The target is the putative universal stress protein SAV1710 from Megamonas hypermegale.

Target sequence: MSVNMKRILVPIDSSEIAERAMQQAIKVNRFGEAEIHILYVADINKLAINSYLSGNVLLEISKAGERILNAACDEFPESMHVVKVYRTGDPAEAIMDYAKEINTDLIIMGSRGLGLVRGVLLGSVSKYVLEHAKCPVLIVK

Starting binder sequence: MEEEKKEKNLIILLEILSLILSNVSNYSIKIYRDFPGDGDKNEIYIYITPDDSDDDIFLIKVPV

Every structure here is predicted, and every binding outcome is inferred from those structures rather than measured.

## Candidate 1: D56P

D56P brings a predicted gain in complex formation over the starting binder. In a binder loop, D56 only grazes target R20 and K141, whereas proline rests against target L114. Binder L59 also reaches L114, and binder D55 gains a salt bridge to target K141. Removing a charge near a leucine may help this loop settle. The candidate becomes the parent sequence, on which further mutations are made.

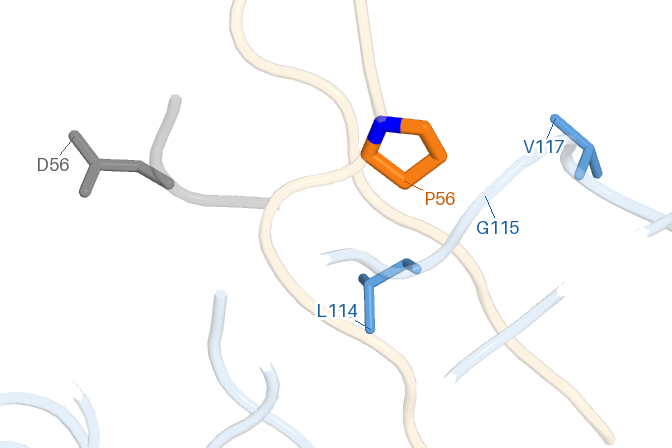
D56P near target L114, G115 and V117, with the old side chain in gray (overlaid on the new pose), the new one in orange and target residues in blue. These views use one predicted model apiece and draw its polar contacts as dashes; the text counts only contacts that most of the models share.

## Candidate 2: D51E

The D51E substitution is predicted to be neutral for affinity. Neither acid makes lasting contact with the target from this binder loop, so the extra methylene probably has nothing to engage. The parent sequence keeps D51.

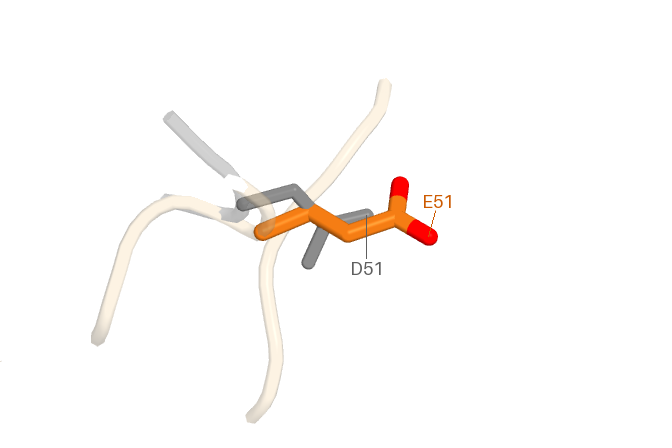
D51E, with no target residue close enough to be drawn.

## Candidate 3: L19V

Predicted binding improves with L19V. Leucine and valine both lie against target K27 and V28 from the binder's helix, and binder E15 now also meets target M5. The shorter nonpolar side chain may let the helix sit more comfortably, though the unchanged partners leave the cause unclear. L19V joins the parent sequence.

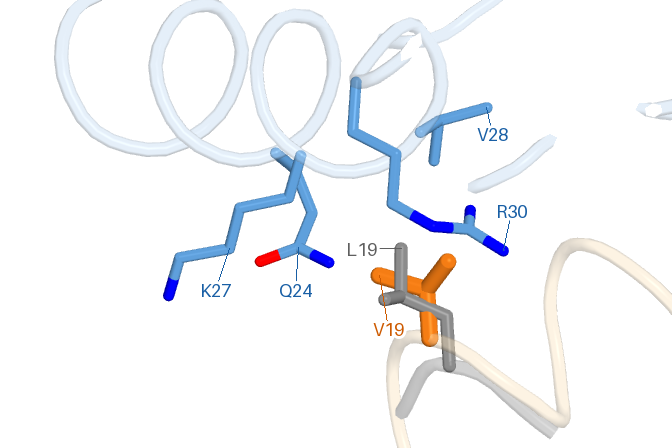
L19V beside target Q24, K27, V28 and R30.

## Candidate 4: K8Y

For K8Y, the model expects binding to hold. The lysine, early in the binder's helix, touches target N4 and forms a salt bridge with target D105. Tyrosine instead hydrogen-bonds to D105 and the N4 backbone, which looks like an even trade. The parent sequence keeps K8.

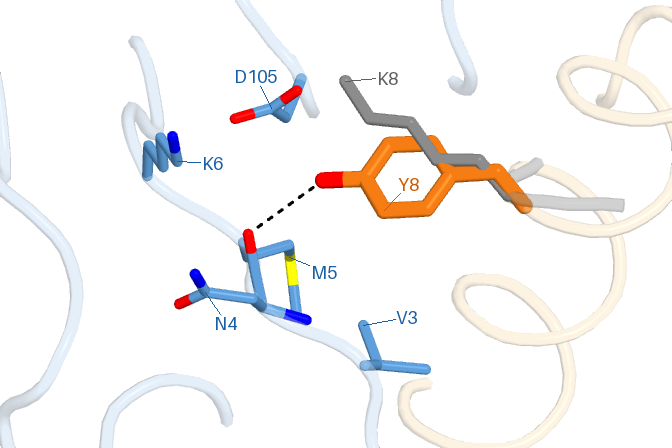
K8Y among target V3, N4, M5, K6 and D105.

## Candidate 5: D55E

Under D55E, predicted affinity holds steady. Both acids form a salt bridge from the binder loop to target K141, and the longer glutamate also lies against that lysine. The preserved charge pair probably accounts for the similar result. D55 stays.

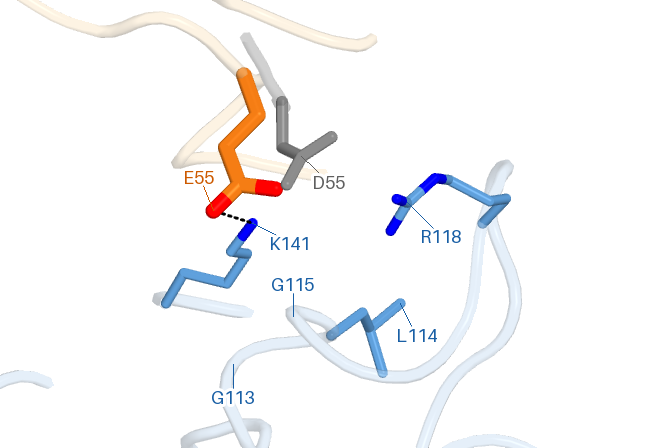
D55E near target G113, L114, G115, R118 and K141.

## Candidate 6: I12V/V19D

The I12V/V19D variant is predicted to bind worse than the parent sequence. On the binder's helix, I12 spans target N4, M5, D105 and P136, but the smaller valine keeps only P136. Aspartate at binder position 19 gains a hydrogen bond to target Q24 and a salt bridge to target R30, yet places a charge against nonpolar target V28.

Thinner packing at 12, the cost of stripping water from the acid at 19, or both could be responsible. Neither mutation is kept.

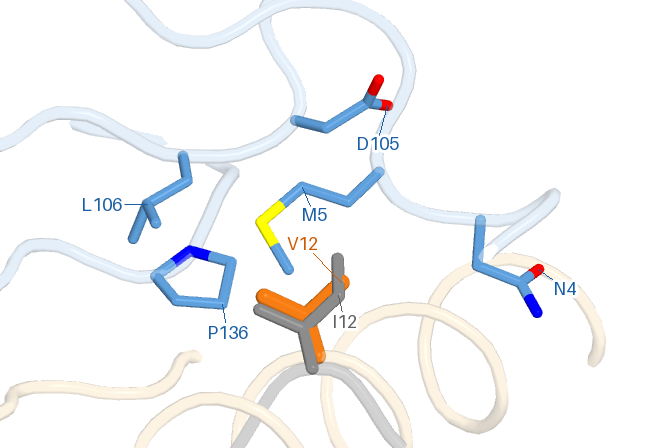
I12V with target N4, M5, D105, L106 and P136.

## Candidate 7: E15K

E15K makes no predicted difference to complex formation. The binder's helical glutamate touches target M5 and pairs with target R30. Lysine keeps the M5 contact and pairs with target E33 instead. With a partner available for either charge, the reversal seems to cost little. E15 remains.

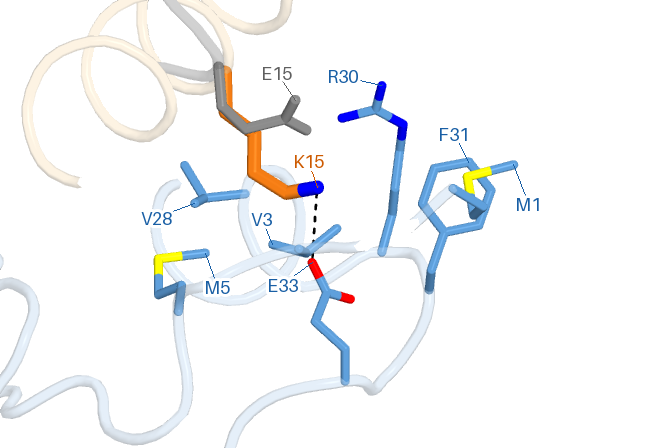
E15K among target M1, V3, M5, V28, R30, F31 and E33.

## Candidate 8: I11L/P56A

The I11L/P56A pair is expected to be neutral for affinity. In the binder's helix, I11 just brushes target N4, while leucine contacts target V3. In the loop, proline has only marginal contact with target K141 in this comparison, and alanine skims target L114 and K141.

Unless the mutations offset each other, the earlier gain at position 56 may owe more to losing aspartate than to the proline ring. The parent sequence is unchanged.

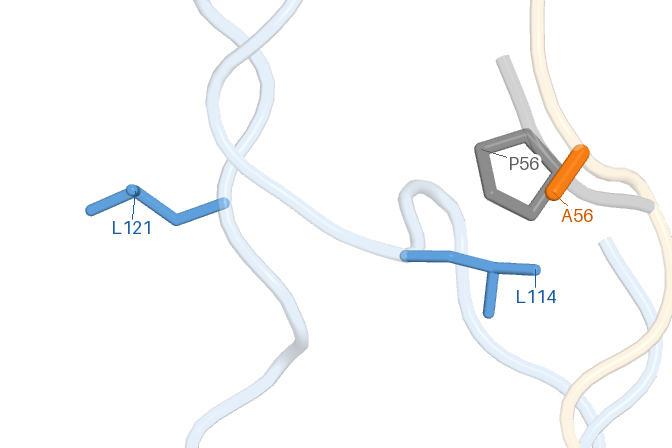
P56A near target L114 and L121.

## Candidate 9: N23Q/P36G

Modelled binding improves after N23Q/P36G. On the binder's helix, N23 scarcely reaches target K27, whereas the longer glutamine hydrogen-bonds to target Q24. Binder position 36 lies in a loop and has no persistent target contact as either proline or glycine.

The new hydrogen bond is a plausible cause, but added loop flexibility could act indirectly, and neither mutation is tested alone. Both enter the parent sequence.

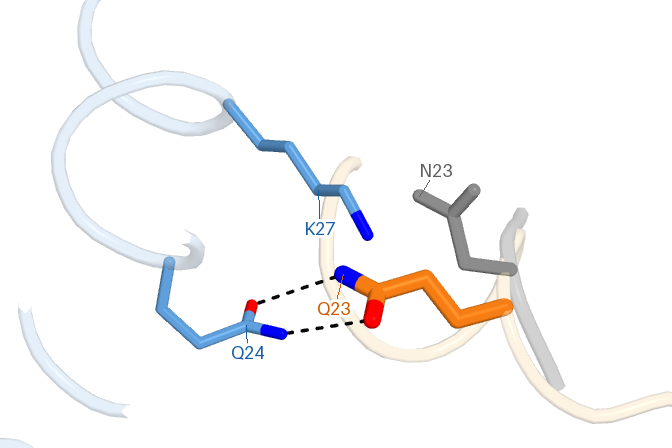
N23Q beside target Q24 and K27.

## Candidate 10: K8E

For K8E, the model expects binding to stay level. Glutamate still touches target N4 but loses the lysine's contact and salt bridge with target D105. Elsewhere, binder Y47 and P56 pick up target L116. Tolerance of an acid here suggests that the salt bridge contributes little. K8 is retained.

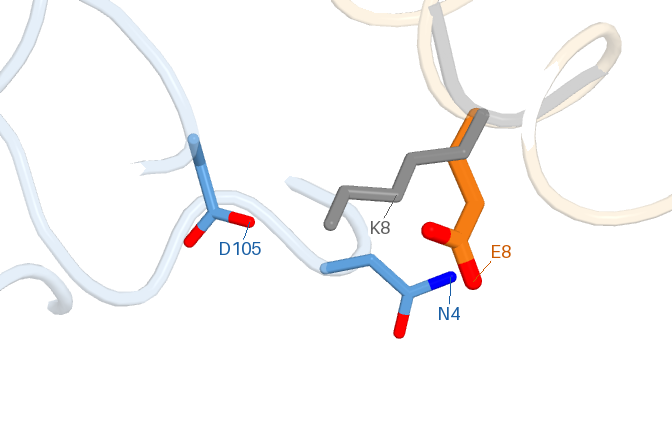
K8E next to target N4 and D105.

## Candidate 11: I12L/F58S

Under I12L/F58S, predicted affinity goes down. Leucine at binder position 12 keeps target M5 and P136 and exchanges N4 and D105 for V3 and L106. In the binder's third strand, F58 lies against target Q24, L138 and V140, while serine makes only glancing contact with target L114, L138 and I139.

Losing a large aromatic ring over a hydrophobic patch is the likelier cause, although a contribution from I12L cannot be excluded. Both mutations are dropped.

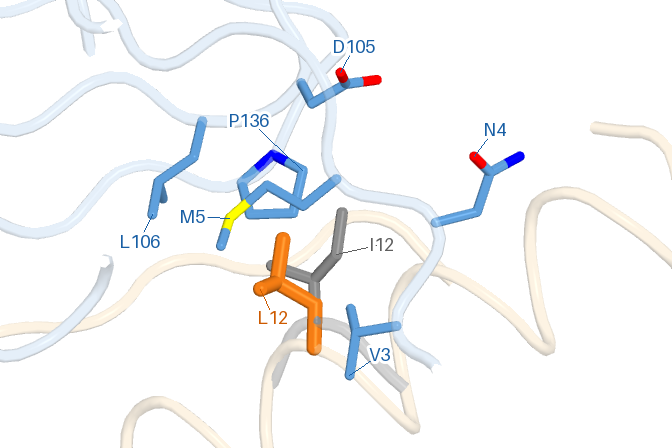
I12L among target V3, N4, M5, D105, L106 and P136.

## Candidate 12: Y47E

The Y47E variant is predicted to bind about as well as the parent sequence. The tyrosine, in the binder's second strand, only skims target L114, and glutamate has no consistent partner. The ring apparently has little to contribute in this pose. Y47 stays.

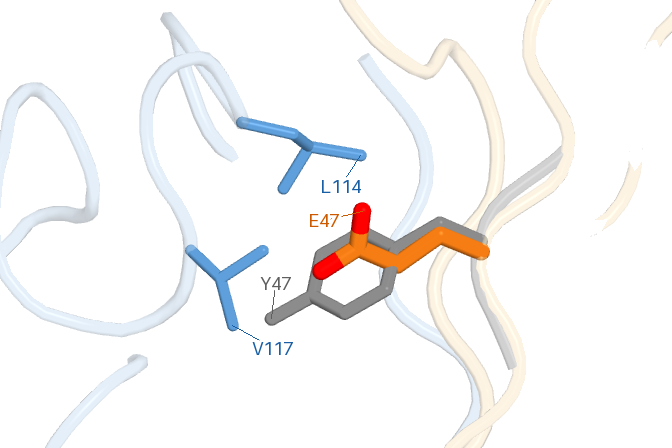
Y47E near target L114 and V117.

## Candidate 13: D55E

D55E, now on the parent sequence containing Q23 and G36, again makes no predicted difference to complex formation. Both loop acids contact target V117 and K141 and form the salt bridge with K141, so either length seems to fit. The parent sequence keeps D55.

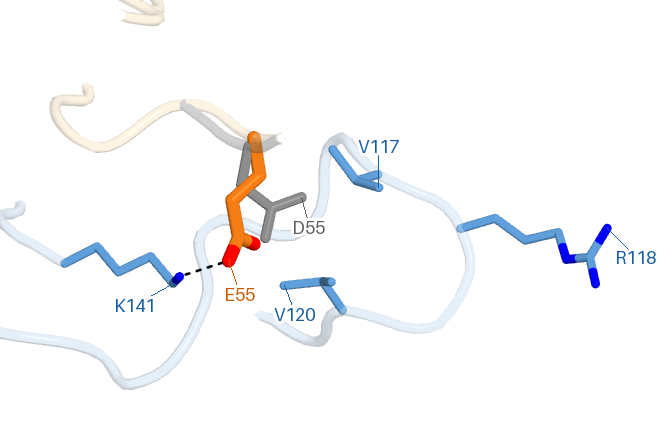
D55E with target V117, R118, V120 and K141.

## Candidate 14: K8R

The K8R substitution is neutral for predicted affinity. Arginine keeps the helix's contact with target N4 but, despite its positive charge, does not reproduce the salt bridge to target D105. As with K8E, that pairing appears dispensable. K8R is not adopted.

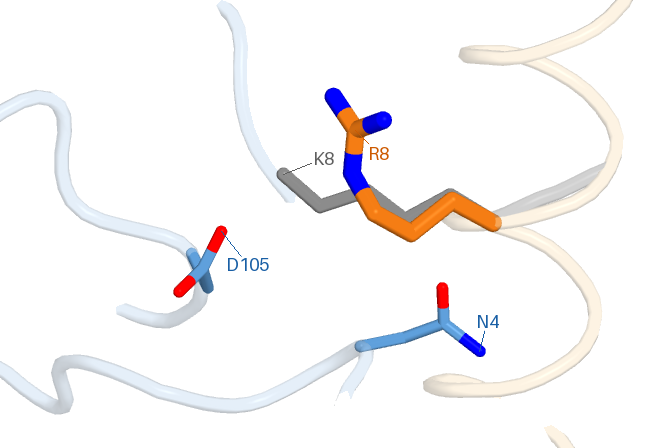
K8R beside target N4 and D105.

## Candidate 15: Y45F

Computed binding remains comparable after Y45F. From the binder's second strand, tyrosine makes slight contact with target L130, and phenylalanine makes none that persists. The hydroxyl seems to have no important role at the interface. Y45 remains.

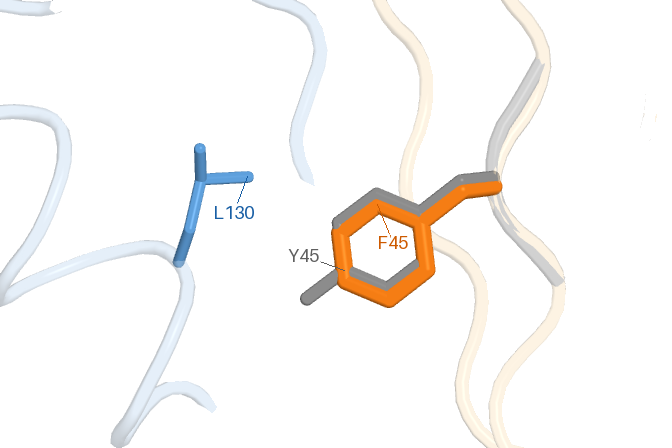
Y45F near target L130.

## Candidate 16: E15I

For E15I, the model expects binding to hold. Glutamate rests against target M5, whereas isoleucine only brushes M5 and target V28. The branched side chain may be poorly placed to bury more surface from this point on the helix. The parent sequence keeps E15.

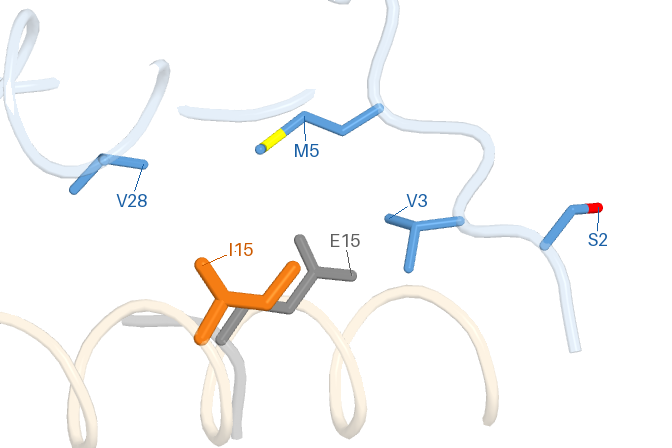
E15I near target S2, V3, M5 and V28.

## Final design

The best design is candidate 9, which carries L19V/N23Q/P36G/D56P. It is predicted to bind far better than the starting binder, with a confidently modelled interface.

Final binder sequence: MEEEKKEKNLIILLEILSVILSQVSNYSIKIYRDFGGDGDKNEIYIYITPDDSDDPIFLIKVPV

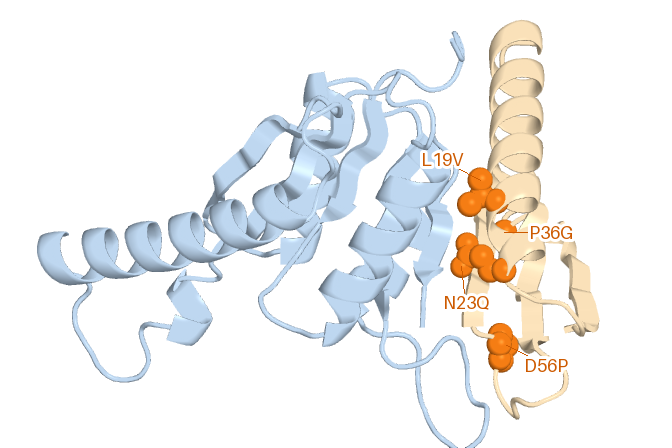
The final complex, with the target in pale blue, the binder in pale orange and the side chains of L19V/N23Q/P36G/D56P as orange spheres.

## What the target wants

The predictions favor a strand paired with the target's last strand, with a helix alongside. Binder I57, L59 and K61 make backbone hydrogen bonds to target K141, I139 and V137, respectively. Binder L59 also covers target L114, L130 and I139, while V62 and P63 meet target P136. These binder residues are never mutated, so their importance is inferred from structure alone.

Nonpolar side chains appear to carry much of the interface: a large ring at binder 58 over target L138 and V140, isoleucine at 12 against target M5 and P136, the untested I16 against target L106 and L138, and valine in preference to leucine at 19 against target K27 and V28. Around these, the models favor proline over aspartate at binder 56, where alanine may also serve, and glutamine at 23 reaching target Q24, a gain seen only together with G36. Either acid at binder 55 pairs with target K141.

The combinations to avoid are I12V/V19D and I12L/F58S, both predicted to weaken binding, which cautions against shrinking the nonpolar contacts at 12 and 58 or placing a charge at 19. The substitutions tried at binder positions 8, 11, 15, 45, 47 and 51 leave predicted binding about the same, even where they exchange or remove a salt bridge.